# Mutating a nanobody against oxoglutarate dehydrogenase inhibitor

The target is oxoglutarate dehydrogenase inhibitor from Actinomycetes: MSDNTGAPDVQVETTSVFRADLLKEMESGAGAATASGSDVTPPAGAGMLVVKRGPNAGARFLLDRPTTTAGRHPESDIFLDDVTVSRRHAEFRRQDGSFEVVDVGSLNGTYVNREPRNSEVLSSGDEVQIGKFRLVFIEGPRA

The starting nanobody, numbered sequentially like the target, is: DVQLQASGGGSVQAGGSLRLSCVASQNVSDFFLMGWYRQVPGSQRERVALIVGGLTFYAGSVEGRFTISRDNAKNSIYLQMNNLKPEDSAVYYCRAEDDDYYWGQGTQVTVSS

In silico complex, binder last:
């Protein structure tokens, strides 16, 4: 009798153009001189988070739904697998073209631009810290 | 210590173009965020265009008219400003960020009717 192991949940779509590994290439120094030639804009009406520091630096998460969950729970939309992250840590909420991060009872808190926040409306360039992960928010053009 | 040198400002008539440059004292790809802000007297600095981890952002008021770019060989970022309007008149600042943030000195852009 053959096993049927279902595929785990897929993470939020990332752009294949940059391969999320760009920071590692620059860190090594090899081939870094030409890597910056094709910066891209996030999709219209959506937002994006880019992991600046922490595990998975360079990873990108699309914010194109009314609510996107973040946490250490394997079913989180943004799966942040580190002990400093609560299983259900924060949510990113989109409403009327605006994006907000909301801490949903985390142990270590959620920080926006190094200040603890229960919730905060995000602007492009804002840094959100969830445990060891530092993520930067950027929004695409308005639809 | 990081130094940012902005240049390229000036006076131009509406509909004209200018290109701003910002030269960094280290490789611009070392910064997670680089970009341009502007300020008119009596207002807070506002975001104009950013490059963040390879993604770009433009303020709605400049979308389609301004283009941010970078040239790693010259340690520079640029802001190409086309179809300029009087409301684009401001002091333009470049900014870089990793763990700390740095500002260049401003460069004045003046657009006359």
């Amino acid at each position: 009798m053959s096993d049927n192991t279902g595929a785990p949940d897929v993470q939020v779509e990332t752009t294949s153009v940059f391969r999320a590994d760009l920071l590692k290439e620059m860190e090594s120094g090899a081939g870094a001189a030409t890597a910056s030639g094709s910066d891209v804009t996030p999709p219209a009406g959506a937002g994006m988070l880019v992991v600046k520091r922490g595990p998975n630096a360079g990873a990108r998460f699309l914010l194109d739904r009314p609510t996107t969950t973040a946490g250490r729970h394997p079913e989180s939309d943004i799966f942040l697998d580190d002990v400093t992250v609560s299983r259900r840590h924060a949510e990113f909420r989109r409403q009327d073209g605006s994006f907000e991060v909301v801490d949903v009872g985390s142990l270590n808190g959620t920080y926006v631009n190094r200040e603890p926040r229960n919730s905060e409306v995000l602007s492009s360039g804002d840094e959100v810290q969830i445990g060891k992960f530092r993520l930067v928010f950027i929004e695409g053009p308005r639809a | 210590d990081v130094q940012l040198q902005a240049s390229g400002g000036g006076s131009v008539q509406a509909g004209g173009s200018l290109r701003l440059s910002c030269v960094a004292s280290q490789n611009v790809s070392d910064f997670f965020l680089m970009g341009w802000y502007r300020q008119v007297p009596g207002s807070q600095r506002e975001r104009v265009a950013l490059i963040v981890g390879g993604l770009t952002f433009y303020a709605g008021s400049v979308e389609g008219r301004f283009t941010i770019s970078r040239d790693n060989a010259k340690n520079s970022i640029y802001l190409q400003m086309n179809n300029l309007k009087p409301e684009d008149s401001a002091v333009y600042y470049c900014r870089a960020e990793d763990d700390d943030y740095y500002w260049g000195q401003g460069t004045q852009v003046t657009v006359s009717s």

Every structure and binding verdict here comes from a computed prediction, not a measurement.

## G54R

Q: Does G54R loosen the binder's hold on the target?

A: Yes, the predicted hold is far weaker than that of the starting design, our reference. In the binder's CDR2 loop, G54 forms a backbone-to-backbone hydrogen bond with target V40. The arginine mutant has no reliable bound pose, so its contacts are unknown, but such a close approach may need glycine's small size and flexibility.

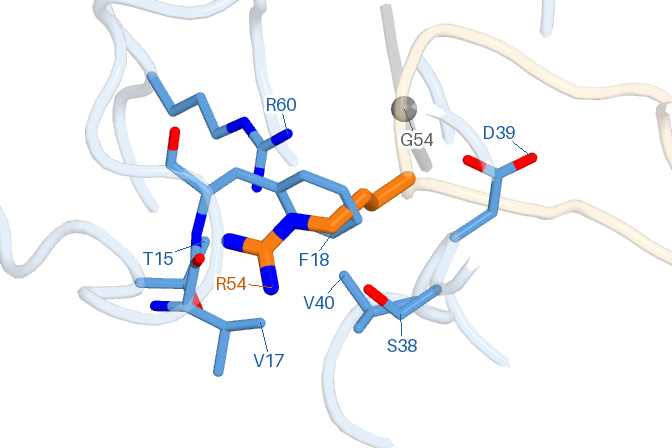
G54R laid onto the earlier pose near target D39, V40 and R60, with the old side chain gray, the new one orange and target residues blue. Only one of the repeated predictions is pictured each time, with dashes for its possible hydrogen bonds; the text counts only contacts that most of the models share.

## F57Y

Q: Does F57Y bring stronger binding than the reference?

A: No, predicted binding is about the same, and F57 stays. Either ring at this CDR2 position rests against target S124, I138 and E139, and tyrosine's hydroxyl adds no hydrogen bond.

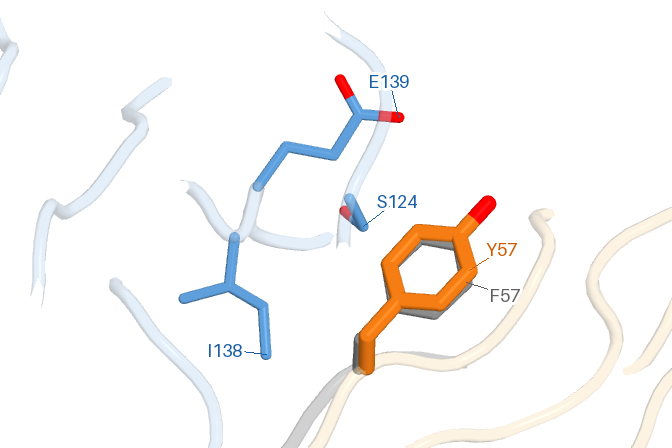
F57Y beside target S124, I138 and E139.

## I51Y

Q: Is I51Y affinity-enhancing, affinity-reducing or neutral?

A: Strongly affinity-reducing, by prediction. I51 in CDR2 lies against target D39, whereas the mutant cannot be placed with confidence. The larger ring may not fit without distorting the loop.

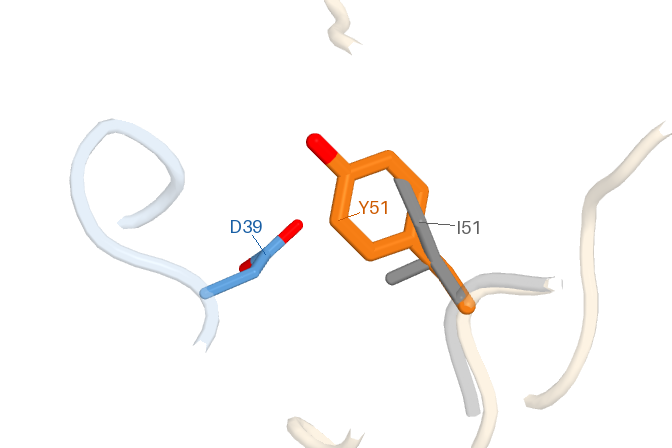
I51Y laid onto the earlier pose, next to target D39.

## D99K

Q: True or false: D99K boosts affinity for the target.

A: False; predicted affinity goes down. D99 in the binder's CDR3 loop makes a salt bridge with target R53 and a backbone hydrogen bond to target R114. The mutant's pose is uncertain, but a positive charge is probably unwelcome among these arginines.

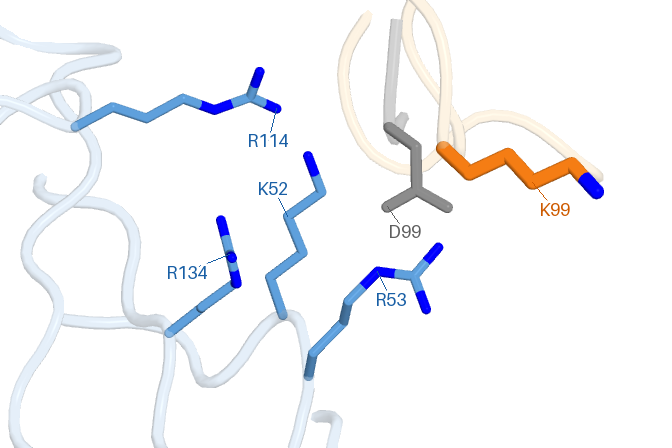
D99K among target K52, R53, R114 and R134.

## D99Y

Q: What is the verdict on D99Y: a help, a hindrance or neither?

A: A hindrance to predicted binding. Tyrosine only grazes target R53, losing the salt bridge and the hydrogen bond to target R114. This suggests that removing the negative charge is costly even without reversing it.

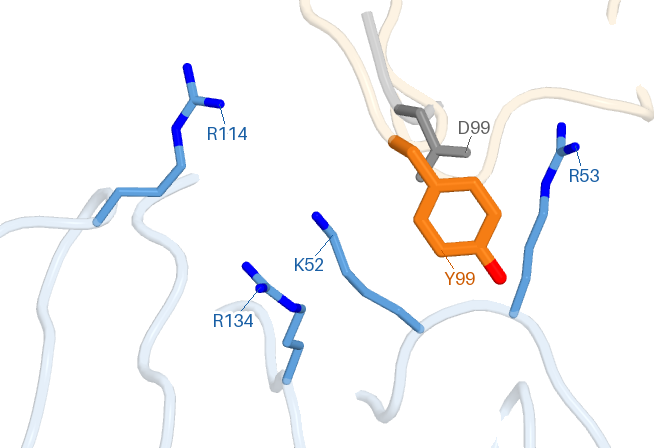
D99Y with target K52, R53, R114 and R134.

## L55E

Q: Does L55E reduce how well the binder holds on?

A: Yes, the computed hold drops sharply. L55 in CDR2 nestles against target V40, M48, V50 and R60, a largely hydrophobic patch. Glutamate yields no trustworthy pose. Burying its charge probably costs more than any attraction to target R60 repays.

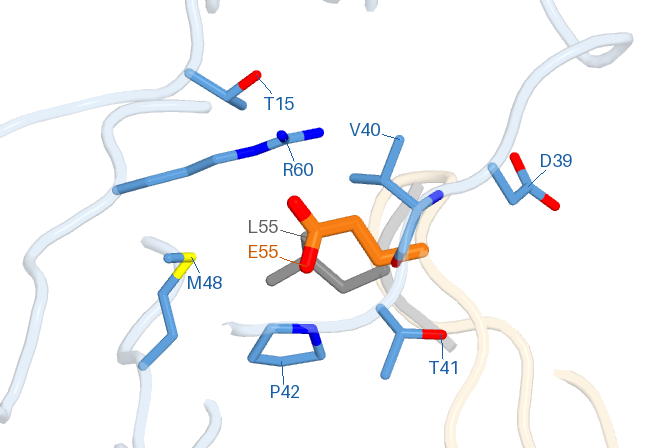
L55E laid onto the earlier pose, near target V40, P42, M48 and R60.

## V52L and G53L

Q: Do V52L and G53L together strengthen binding?

A: No, predicted binding weakens. In CDR2, V52 touches target V136 and I138, while L52 touches target V50 and I138. Binder position 53 loses its backbone hydrogen bond to target R60, and its leucine merely brushes target M26, V50 and G58.

The pose also shifts: binder L55 leaves target M48, and binder T56 loses its backbone bond with target V40. Added bulk may displace the loop, though this mutant alone cannot assign blame.

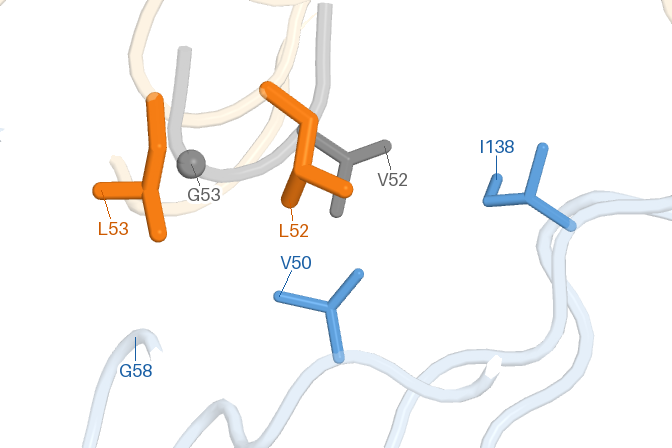
V52L and G53L near target V50, G58 and I138, with the old binder laid onto the new pose.

## F57S

Q: How should F57S be classed: affinity-enhancing, affinity-reducing or neutral?

A: Affinity-enhancing in the prediction, so this mutant becomes the reference. Phenylalanine simply leans on target S124, I138 and E139. Serine keeps the I138 contact while hydrogen bonding to S124 and the backbone of E139. Engaging those polar groups plausibly outweighs losing the ring.

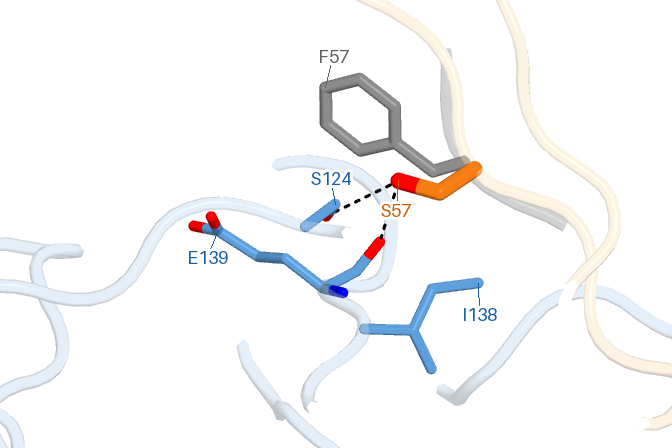
F57S alongside target S124, I138 and E139.

## G53L

Q: True or false: G53L on its own raises affinity.

A: False; predicted affinity stays about level, and G53 remains. Leucine keeps the backbone hydrogen bond to target R60 and reaches target V50, but binder S57 loses touch with target I138, perhaps cancelling the gain. The earlier double mutant's decline may therefore involve V52L or the pairing, although that mutant also carries F57.

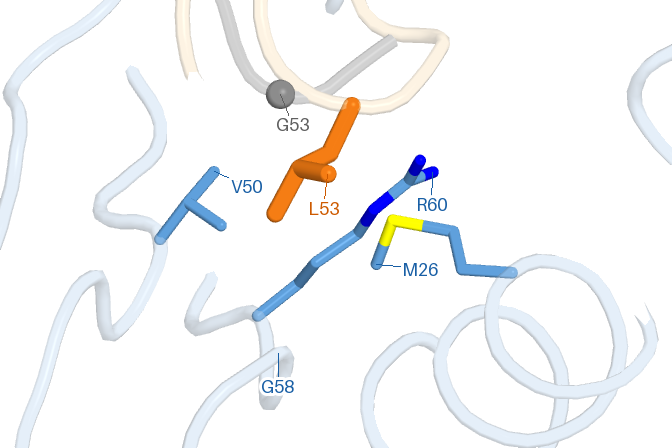
G53L near target M26, V50, G58 and R60.

## G53Q and L55D

Q: Are G53Q and L55D together a help, a hindrance or neither?

A: A major hindrance to predicted binding. In the reference, binder G53 bonds through its backbone to target R60, and binder L55 contacts target V40, P42, M48, R60 and I138. No dependable pose emerges for the mutant. An acid in that hydrophobic patch echoes L55E, but the glutamine's effect cannot be separated out.

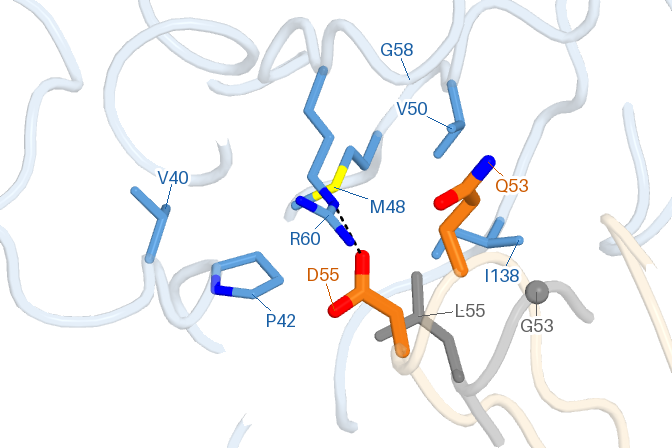
G53Q and L55D amid target V40, M48, V50, R60 and I138.

## S57H

Q: Does S57H weaken the binder's grip?

A: Yes, the modelled grip is reduced. Histidine keeps serine's hydrogen bonds to target S124 and E139 and its contact with target I138. It also presses against S124, and binder L55 gains contact with target V50. These contacts do not explain the decline.

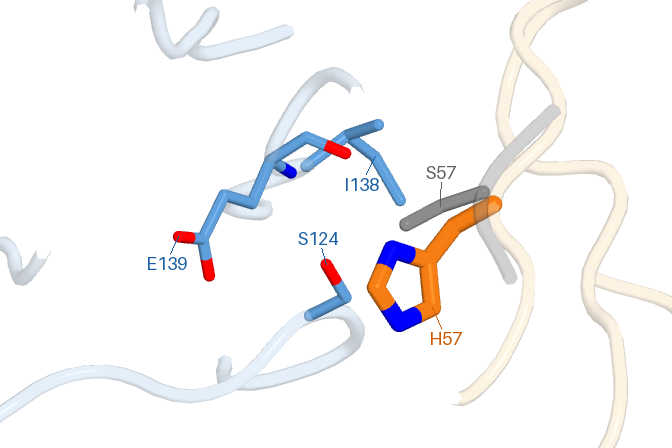
S57H beside target S124, I138 and E139.

## S57N

Q: Does S57N make binding stronger than in the reference?

A: No, predicted binding roughly matches it, so S57 stays. Asparagine, also compact and polar, reproduces the hydrogen bonds to target S124 and the E139 backbone, along with the contact to target I138.

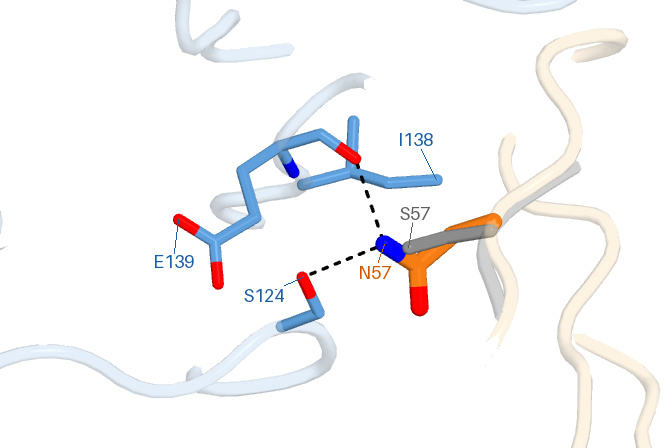
S57N with target S124, I138 and E139.

## G53N

Q: Which describes G53N: affinity-enhancing, affinity-reducing or neutral?

A: Affinity-enhancing, as computed, and N53 joins S57 in the reference. Asparagine preserves the backbone hydrogen bond to target R60 and adds contact with target V50, while binder L55 loses contact with target V40. Leucine reaches V50 too without improving matters, so that contact is not the whole explanation. Asparagine's polarity or backbone preferences may suit the loop better.

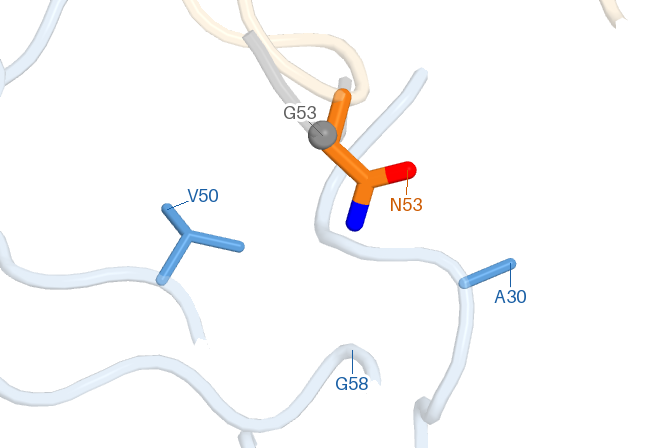
G53N near target A30, V50 and G58.

## L55M and D99S

Q: True or false: combining L55M with D99S increases affinity.

A: False; predicted affinity falls steeply. Methionine retains leucine's contacts with target M48, R60 and I138 and adds target M26, V40 and P42. Serine gives up aspartate's salt bridges, now with target R53 and R134, and only skims target R53 and R114.

Elsewhere, target D39 trades contact with binder I51 for binder T56, and binder S57 parts from target I138. Lost charge pairing fits the other D99 mutants, but either mutation could contribute.

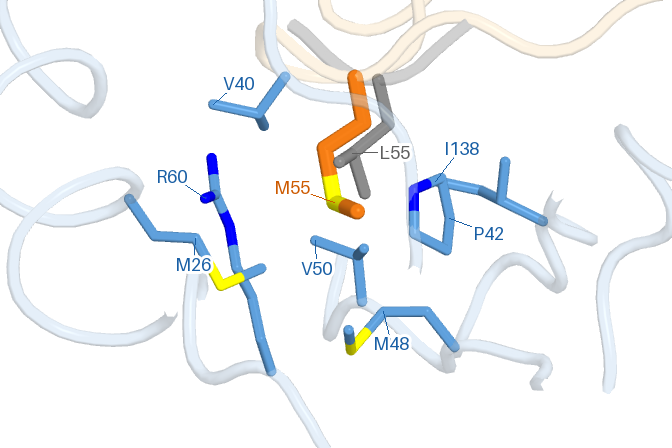
L55M among target M26, V40, P42, M48, R60 and I138.

## M34L and S57Y

Q: Do M34L and S57Y together help, hinder or do neither?

A: They help predicted binding, and both enter the reference. Position 34 in the binder's CDR1 loop has no steady target contact before or after. Y57 replaces serine's hydrogen bonds with ring packing against target S124, I138 and E139. Meanwhile, framework residue R47 gains a salt bridge with target D126 and stops packing against target S124.

Neither mutation can take the credit alone. Since tyrosine only matches phenylalanine in the starting design, its value may depend on its surroundings, or L34 may act indirectly on the nanobody's shape.

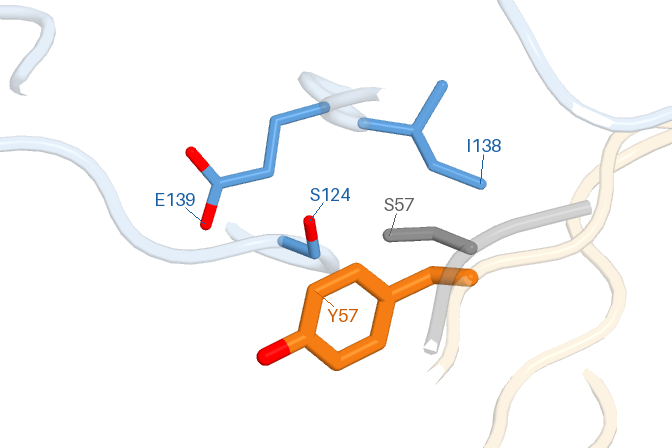
S57Y against target S124, I138 and E139.

## N53W

Q: Does N53W lessen the binder's hold?

A: Yes, the predicted hold is much weaker. Tryptophan keeps the contact with target V50 and the backbone bond to target R60, and extends to target A57 and G58. Binder R47 regains packing with target S124, but binder D98 loses a salt bridge with target R53. Accommodating the large ring in CDR2 may disturb charge pairing in CDR3.

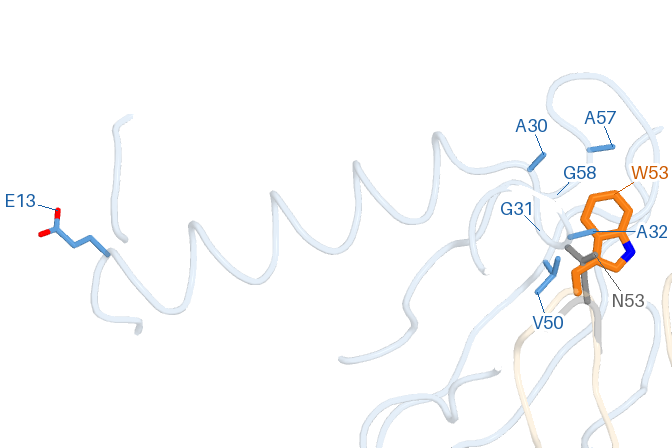
N53W near target A30, V50, A57 and G58.

## D99W

Q: Does D99W bring stronger binding than the reference?

A: No, modelled binding weakens. Tryptophan lies against target R53 but cannot replace aspartate's salt bridges with target R53 and R134. Binder D98 also loses its bridge to R53, while binder F32 picks up target V51. Packing seems a poor substitute for negative charge here.

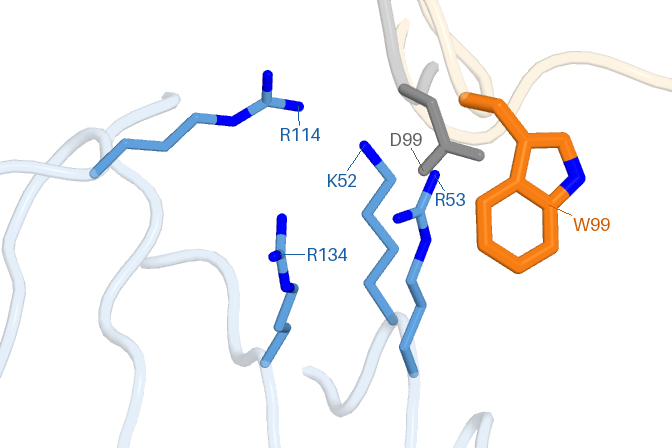
D99W among target K52, R53, R114 and R134.

## What this target wants from a binder

The best design carries M34L, G53N and F57Y relative to the start. It is predicted to bind far better, with a confidently modelled interface.

Its sequence is: DVQLQASGGGSVQAGGSLRLSCVASQNVSDFFLLGWYRQVPGSQRERVALIVNGLTYYAGSVEGRFTISRDNAKNSIYLQMNNLKPEDSAVYYCRAEDDDYYWGQGTQVTVSS

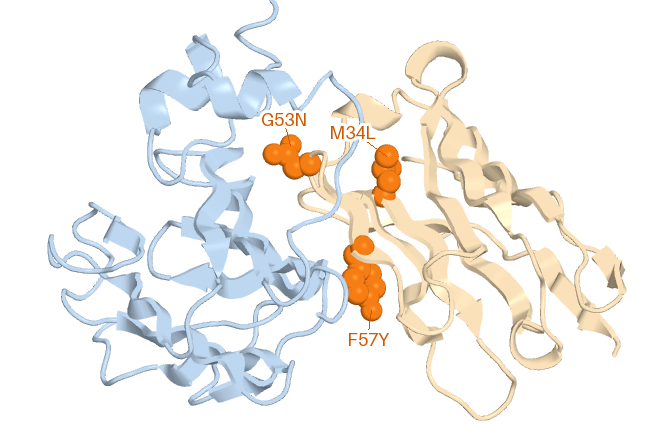
The whole final complex, with the target pale blue, the binder pale orange and side chains that differ from the start as orange spheres.

The predictions favor an interface centered on the binder's CDR2. There, G54 and T56 pair with the backbone of target V40, I51 meets target D39, and V52 and L55 cover hydrophobic surface including target M48, V136 and I138. Binder position 53 does best with asparagine and tolerates leucine. Position 57 accepts either small hydrogen-bonding residues or tyrosine, which features in the best design alongside L34 and N53.

Around that center, the predictions favor complementary charges. Binder D98 and D99 supply acids for the target's basic patch at R53 and R134, while framework R47 and R70 pair with target D126 and D39. Binder F32 adds packing against target V50, K52 and V136. Of these surrounding positions, only 99 is tested by mutation.

The changes to avoid in the binder are extra bulk at 51 or 54, tryptophan at 53, an acid at 55, histidine at 57 and loss of the negative charge at 99. Extra contacts alone do not ensure better predicted binding, especially when salt bridges disappear in the exchange.